Tuning a helical minibinder against a VapC family toxin

The starting design is a 94-residue minibinder whose first helix lies against its target, a VapC family toxin from a type II toxin-antitoxin system of Gammaproteobacteria. All structures and binding outcomes here are computed from modelled interfaces, not measured.

Target sequence: MKYLLDSNTVSEIYNSSSINHHHVISKLLSLREEDEIFISVLTLYEFEYAFANSPDNKKLAIKSTIEQMKQDFTVLALSVLGSVVFGELKKHFKDLQSISNENLKKHTVDLIIASTSLENNTTLVSADKIFKSIYFIDTKLVFEDWTK

Starting design: NELEELEEKIEKILRRLLFKENLLQQLLDDAREKKAKIDDDGGDGDDEEVEEIERSIRRYEEMLRELQERIRLLIEELNVVRRKREEEEEEEEQ

Predicted complex (target, then binder):
Amino acid sequence: MKYLLDSNTVSEIYNSSSINHHHVISKLLSLREEDEIFISVLTLYEFEYAFANSPDNKKLAIKSTIEQMKQDFTVLALSVLGSVVFGELKKHFKDLQSISNENLKKHTVDLIIASTSLENNTTLVSADKIFKSIYFIDTKLVFEDWTK
Amino acid sequence: NELEELEEKIEKILRRLLFKENLLQQLLDDAREKKAKIDDDGGDGDDEEVEEIERSIRRYEEMLRELQERIRLLIEELNVVRRKREEEEEEEEQ
Repeated sequence: MKYLLDSNTVSEIYNSSSINHHHVISKLLSLREEDEIFISVLTLYEFEYAFANSPDNKKLAIKSTIEQMKQDFTVLALSVLGSVVFGELKKHFKDLQSISNENLKKHTVDLIIASTSLENNTTLVSADKIFKSIYFIDTKLVFEDWTK
Repeated sequence: NELEELEEKIEKILRRLLFKENLLQQLLDDAREKKAKIDDDGGDGDDEEVEEIERSIRRYEEMLRELQERIRLLIEELNVVRRKREEEEEEEEQ
């Protein structure tokens, strides 16, 4: 199986004080040796901003987490083929949700991650409710919530 | 070549098992800390809660032992593959 973790799920792995930490860890431990675990390069973008934006006394911890996640997971880049999937998903999501362009922009990262998951035939791991809505648009999206 | 591909596959699995070992150790440490806090409070916890924590500790300990044995065997396999690669490279240079 191929799994794509969203940024919040990755955060749960490296934050032992999170309520959901143990649920996510238990799921990771249940995976087979041949299962593949991916993260999006966008997750690295988010964590690098958190590093740059953090107080000096937290920078070492955040940098250590970034280096550890690069070792723990395979990083997926964005692709040209994924852009076609993204365009269709974003259009259908706008139409189905009847939302403004401004509010649609707030979901851009989630739509890119869903497009990456579809293109790479992964199971998307996220607790975000938006992926249920995206599933109704494209039932090929396979997703799991490891916080439950 | 086939030996190089096998070596890379084994190294990938080993990194994954070491990642799991670290996660499992975290779960075990957390469970042991929770149990120690109940003992420090004079054993004032619910008997069913204490028994559940102790079962979790035993389960995590067994899982960790099995994982560590798997890691040990995989390291031995990796060493065998590396030695065979060295032997083939020496034969090709002759």

Binder residues Phe19, Leu23, Leu24 and Leu27 cover a largely hydrophobic patch around target Ile25, Leu28, Leu29 and Phe73. Binder Arg16 and Lys20 hydrogen-bond to the backbone of the target loop spanning Leu31 to Asp35, while binder Lys12 and Arg70 form salt bridges with target Glu36 and Glu33, respectively. Below, residues belong to the binder unless marked as the target's.

1. Problem: Does Phe19→Val enhance predicted affinity over the starting design? Solution: No, it diminishes it. Phe19 rests against target Leu28, Asp72 and Phe73, and the variant cannot be placed reliably. Valine may be too short to reach that surface.

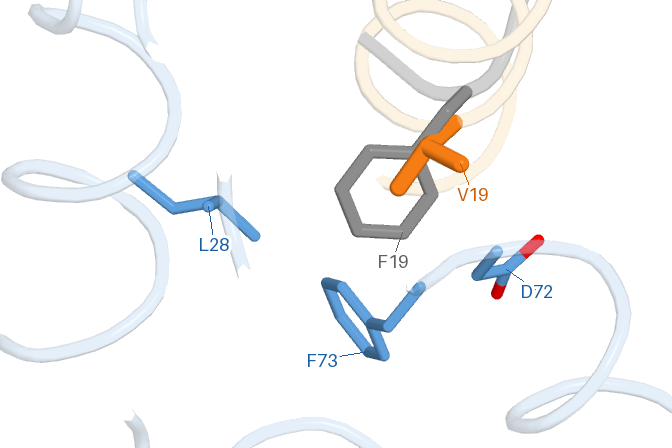
Phe19→Val is shown beside target Leu28, Asp72 and Phe73, with the old side chain gray, the new one orange and target residues blue. These views use one predicted model apiece and draw its polar contacts as dashes; a bond that most other predictions lack is treated as absent in the text.

2. Problem: Does Leu17→Glu + Lys20→Ala reduce predicted affinity? Solution: Yes, it does. Leu17 touches target Glu33 and Lys20 bonds to the backbone of target Leu31, but the variant has no dependable pose. Repulsion between glutamates is plausible, though this pair alone cannot assign blame.

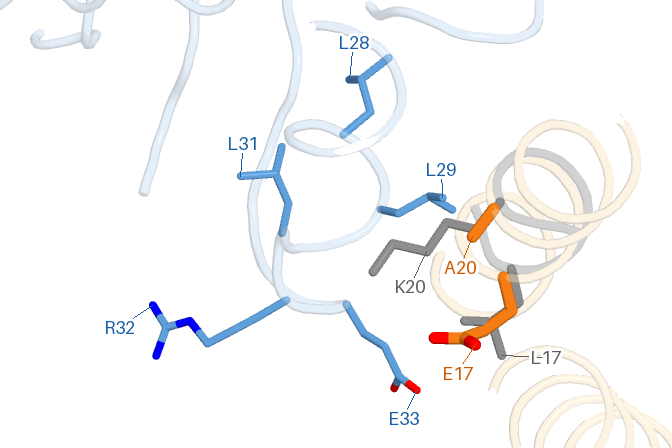
Leu17→Glu + Lys20→Ala is overlaid on the earlier pose near target Leu29, Leu31 and Glu33.

3. Problem: Would Arg70→Lys make the binder better? Solution: Probably not; predicted binding looks unchanged. On the second helix, the salt bridge to target Glu33 dwindles to a glancing contact, suggesting that it contributes little. Arg70 stays.

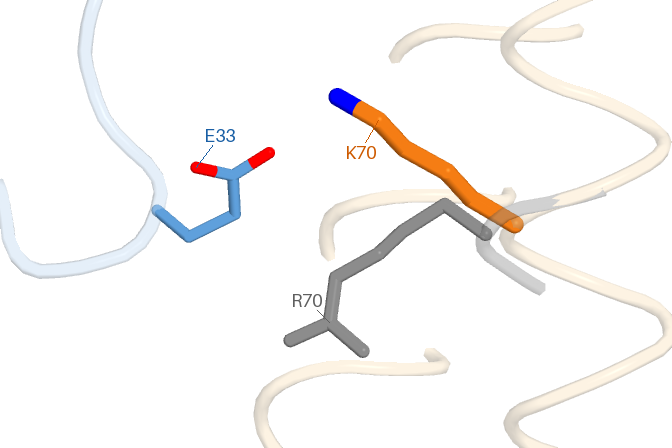
Arg70→Lys is shown beside target Glu33.

4. Problem: Is Leu27→Tyr a gain, a loss or neutral for binding? Solution: A predicted loss. Leu27 lies against target His22 and Ile25, whereas the variant finds no convincing placement. An aromatic ring may be too bulky here.

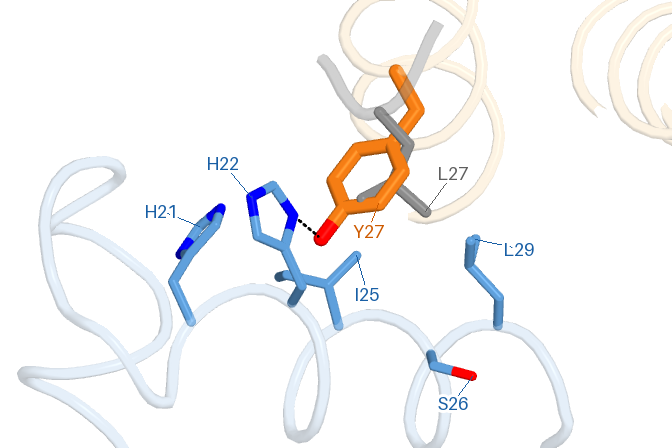
Leu27→Tyr is shown near target His22, Ile25 and Leu29.

5. Problem: Does Lys20→Ala alone enhance affinity over the starting design? Solution: Yes, predicted affinity is enhanced, and this becomes the current lead. Alanine gives up the bond to target Leu31 and only grazes target Leu29. Arg16 trades a backbone bond to target Asp35 for one to target Leu28, while Leu23 leaves target Leu29 and Asp30 loses its hydrogen bond to target His22. These contacts do not readily explain the gain, but the result implicates Leu17→Glu in variant 2.

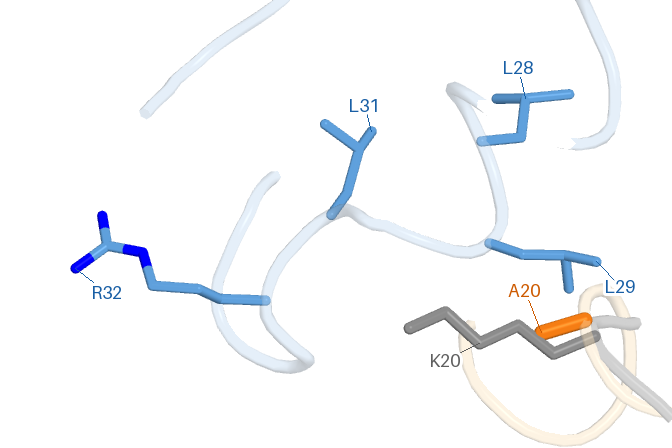
Lys20→Ala is shown beside target Leu29 and Leu31.

6. Problem: Does Leu23→Val reduce predicted affinity? Solution: Yes, sharply. Leu23 sits against target Ile25 and Leu28, and with valine no trustworthy pose emerges. Lost packing may contribute, but the size of the drop is unexplained.

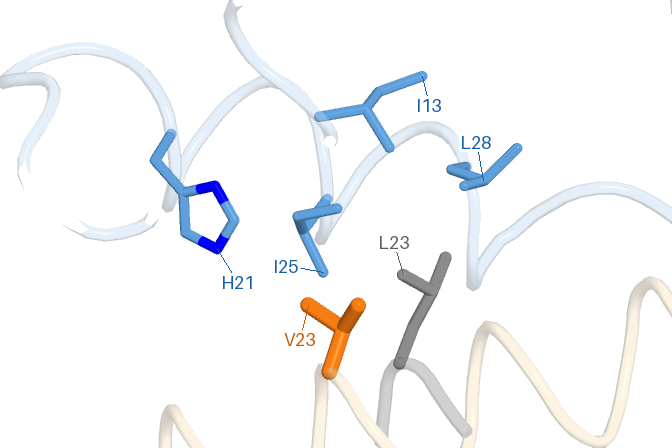
Leu23→Val is shown near target Ile25 and Leu28.

7. Problem: Would Arg16→Lys make the binder better? Solution: Probably not; predicted binding looks far worse. In the current lead, Arg16 bonds to the backbone of target Leu28 and Leu31 and touches target Ile37; the variant has no reliable pose. Lysine keeps the charge but may not reproduce the hydrogen bonds of arginine's broad guanidinium group.

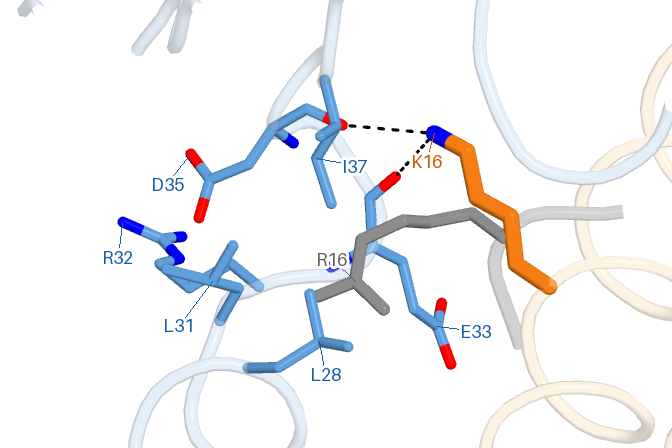
Arg16→Lys is shown among target Leu28, Leu31 and Ile37.

8. Problem: Is Phe19→Leu a gain, a loss or neutral? Solution: A predicted gain, carried forward alongside Ala20. Leucine retains the contacts with target Leu28, Asp72 and Phe73, and Arg15 now reaches target Asp72. Leucine may fit more comfortably than the ring while offering reach that valine lacks.

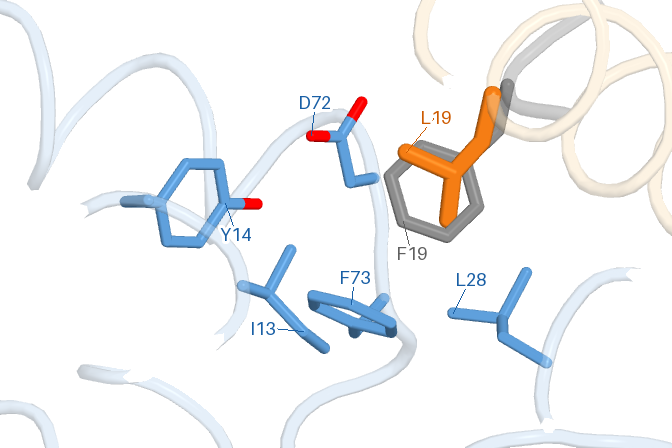
Phe19→Leu is shown beside target Leu28, Asp72 and Phe73.

9. Problem: Does Arg16→Leu enhance affinity over the current lead? Solution: No, predicted affinity is greatly diminished. Arg16 now bonds to the backbone of target Leu31 and Arg32, and the variant cannot be positioned with confidence. With alanine at 20, losing arginine probably leaves that loop without a hydrogen-bonding partner.

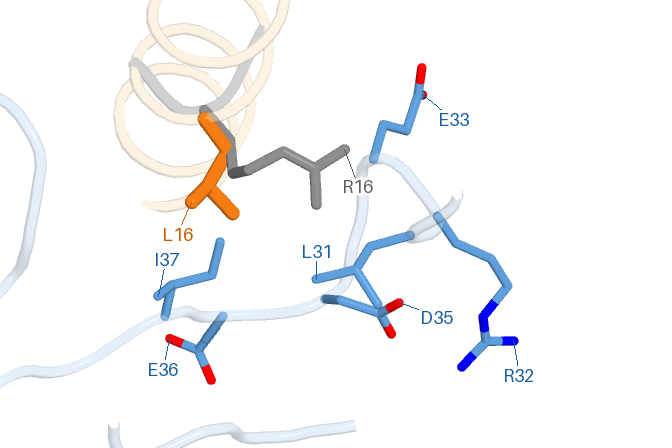
Arg16→Leu is overlaid on the earlier pose near target Leu31, Arg32 and Ile37.

10. Problem: Does Lys12→Arg + Leu23→Ala reduce predicted affinity? Solution: Yes, it does. Arg12 keeps the salt bridge to target Glu36 and adds packing there, but where Leu23 touches target Ile13, Ile25 and Leu28, alanine reaches only target Ile25. Leu17 and Leu24 also lose contacts, although Arg70 gains packing against target Glu33. Thinner hydrophobic coverage is a likely cause, but neither substitution is isolated.

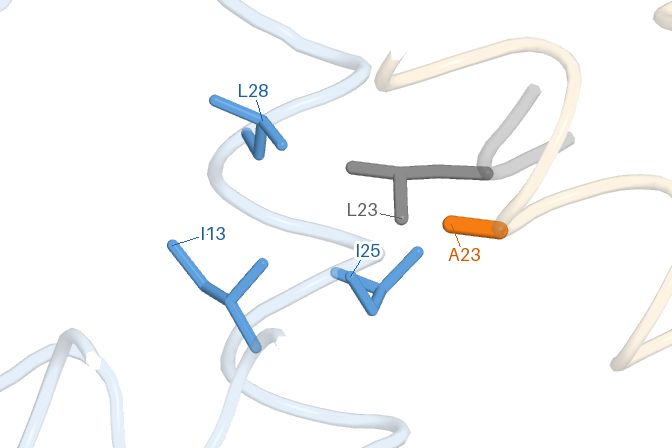
Leu23→Ala is shown beside target Ile13, Ile25 and Leu28.

11. Problem: Would Lys12→Arg + Arg16→Leu + Ala20→Lys make the binder better? Solution: Probably, yes; predicted binding improves, and all three enter the current lead. Leu16 surrenders the backbone bonds and lies against target Glu33 and Ile37, while Lys20 bonds to the backbone of target Leu29 and Leu31. Arg12 adds packing against target Glu36, and Leu27 leaves target His22. The contrast with variant 9 suggests that Lys20 takes over holding the loop.

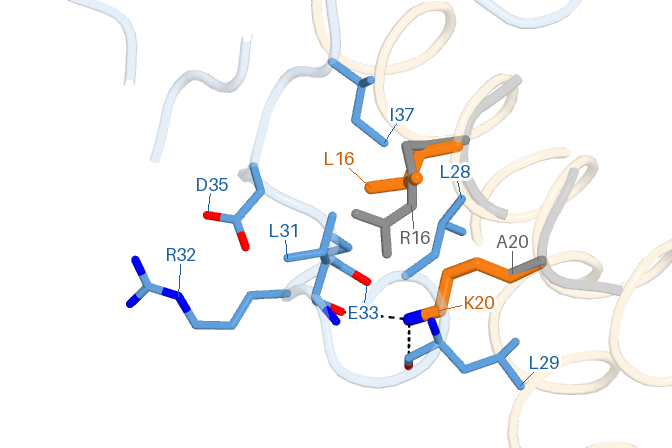
Arg16→Leu + Ala20→Lys is shown along target Leu29, Leu31, Glu33 and Ile37.

12. Problem: Is Ile13→Val + Lys20→Ile + Leu24→Pro a gain, a loss or neutral? Solution: A large predicted loss. In the current lead, Ile13 touches target Glu33, and Lys20 and Leu24 meet target Leu29; the variant yields no credible pose. Isoleucine cannot make lysine's hydrogen bonds, and proline tends to break helices, so several causes are possible.

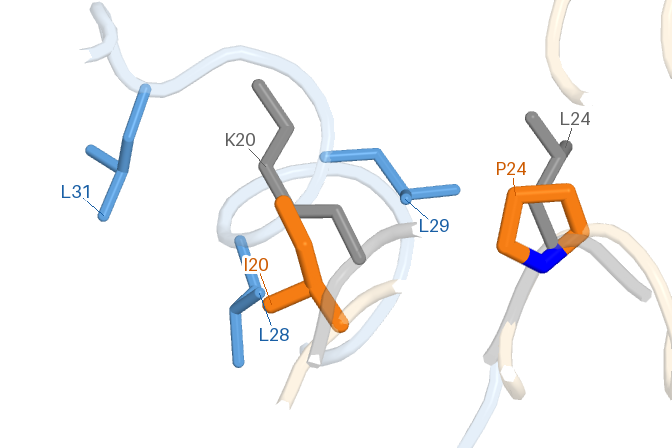
Lys20→Ile + Leu24→Pro is overlaid on the earlier pose near target Leu28, Leu29 and Leu31.

13. Problem: Does Arg15→Lys + Leu23→Ile enhance affinity over the current lead? Solution: No, predicted affinity is comparable, and neither is kept. Position 15 exchanges a hydrogen bond to target Thr74 for one to the backbone of target Gln71. Ile23 keeps leucine's contacts and adds target Leu29, but Leu27 loses target Ile25. The trades may cancel.

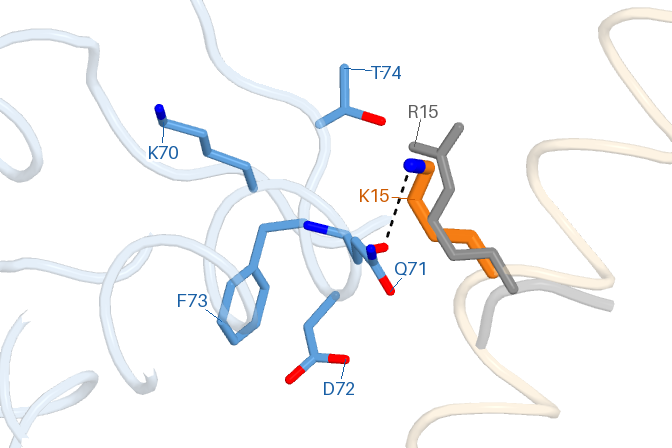
Arg15→Lys is shown beside target Gln71, Asp72, Phe73 and Thr74.

14. Problem: Does Lys20→Met reduce predicted affinity? Solution: Yes, it does. Methionine lies against target Leu29 and Leu31 but loses both backbone bonds, and Leu17 leaves target Glu33. Because the side chains are similar in length, lysine's ammonium group appears to matter when position 16 is leucine.

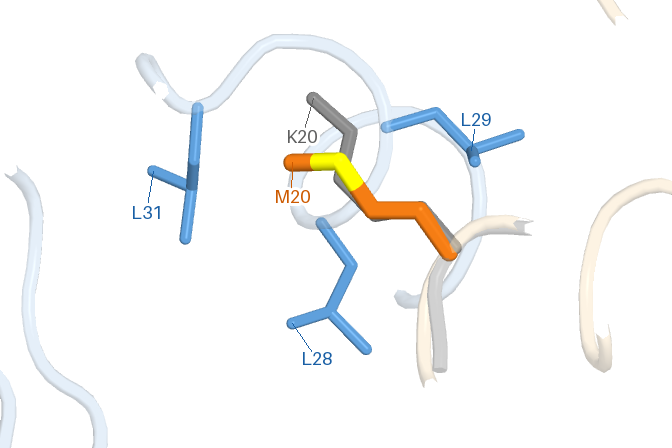
Lys20→Met is shown beside target Leu28, Leu29 and Leu31.

15. Problem: Would Ile13→Ser + Lys20→Phe make the binder better? Solution: Probably not; predicted binding looks worse. Ser13 still touches target Glu33 and adds a bond to its backbone. Phe20 covers target Leu28, Leu29 and Leu31 without lysine's hydrogen bonds. Their loss is the likelier cause, given variant 14.

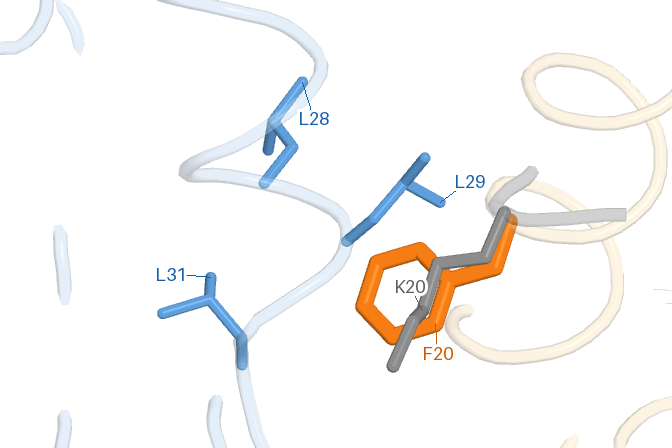
Lys20→Phe is shown beside target Leu28, Leu29 and Leu31.

16. Problem: Is Arg15→Gln a gain, a loss or neutral? Solution: Neutral by prediction, so Arg15 stays. Glutamine preserves the contact with target Asp72 and the bond to target Thr74, adding a backbone bond to target Gln71, while Leu27 loses target Ile25. Positive charge seems dispensable here.

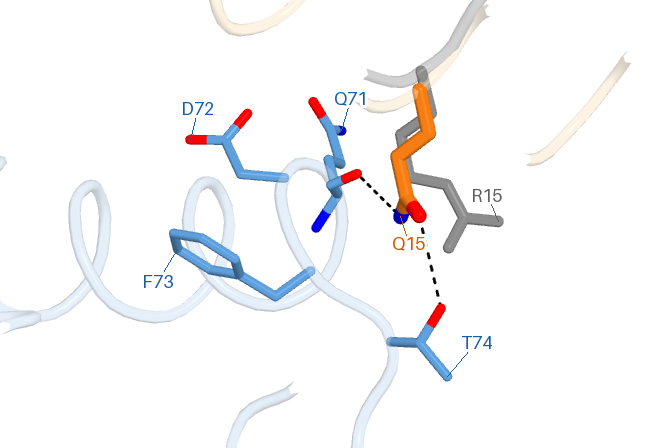
Arg15→Gln is shown near target Gln71, Asp72 and Thr74.

17. Problem: Does Asn22→Lys + Leu23→Ala enhance affinity over the current lead? Solution: Yes, predicted affinity is enhanced, and both are kept. Asn22 has no lasting contact, whereas Lys22 forms a salt bridge with target Asp72. Ala23 retains target Ile25 but loses target Leu28, and Leu16 gains target Leu31. The new charge pair may outweigh the lost packing, though the substitutions are not tested separately.

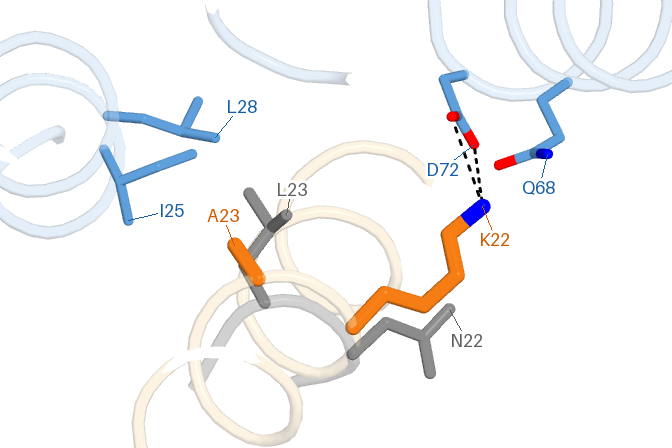
Asn22→Lys + Leu23→Ala is shown near target Ile25, Leu28 and Asp72.

18. Problem: Does Lys22→Tyr + Leu27→Phe reduce predicted affinity? Solution: Yes, it does. Tyr22 replaces the salt bridge with packing and a backbone bond at target Ile13. Phe27 extends beyond target His22 and Ile25 to target Ser26 and Leu29, and Gln26 and Asp30 also gain contacts. The lost charge pair or the bulkier ring at 27 may outweigh these additions.

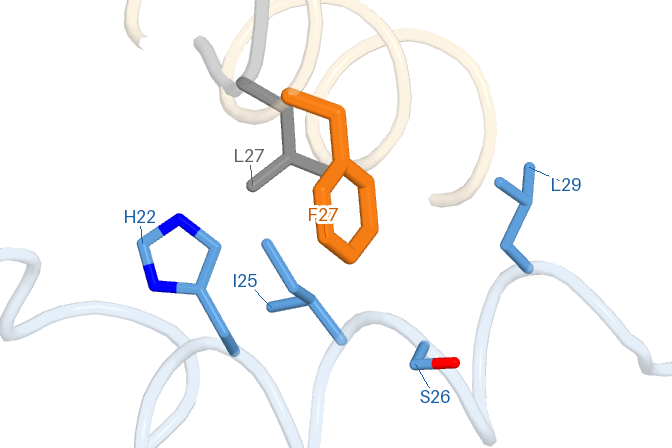
Leu27→Phe is shown beside target His22, Ile25, Ser26 and Leu29.

The best design overall is variant 17, predicted to bind far better than the start. It carries Lys12→Arg + Arg16→Leu + Phe19→Leu + Asn22→Lys + Leu23→Ala, with Lys20 restored, and its interface is modelled with confidence.

Final design: NELEELEEKIERILRLLLLKEKALQQLLDDAREKKAKIDDDGGDGDDEEVEEIERSIRRYEEMLRELQERIRLLIEELNVVRRKREEEEEEEEQ

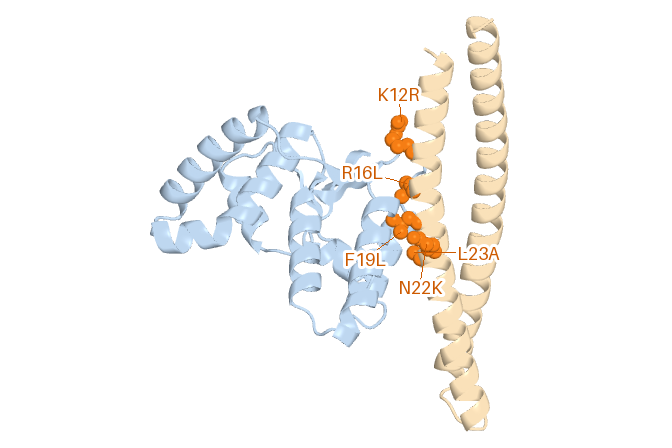
The final complex shows the target in pale blue and the binder in pale orange, with side chains that differ from the start as orange spheres.

For this target, the predictions favor a long hydrogen-bond donor reaching the backbone around target Leu31: either Arg16 with alanine at 20, or Lys20 with leucine at 16. They also favor aliphatic side chains on the hydrophobic patch, with Leu19 against target Leu28 and Phe73, Leu24 against target Leu29, and Leu27 against target His22 and Ile25. Position 23 depends on context, accepting alanine alongside Lys22. Basic residues at 12 and 22 suit target Glu36 and Asp72, while 15 and 70 tolerate similar polar replacements.

The predictions disfavor leaving both 16 and 20 nonpolar, lysine at 16, valine at 19 or 23, and tyrosine at 27. Glutamate at 17, tyrosine at 22, proline at 24 and phenylalanine at 27 also look risky, though each appears only in combination.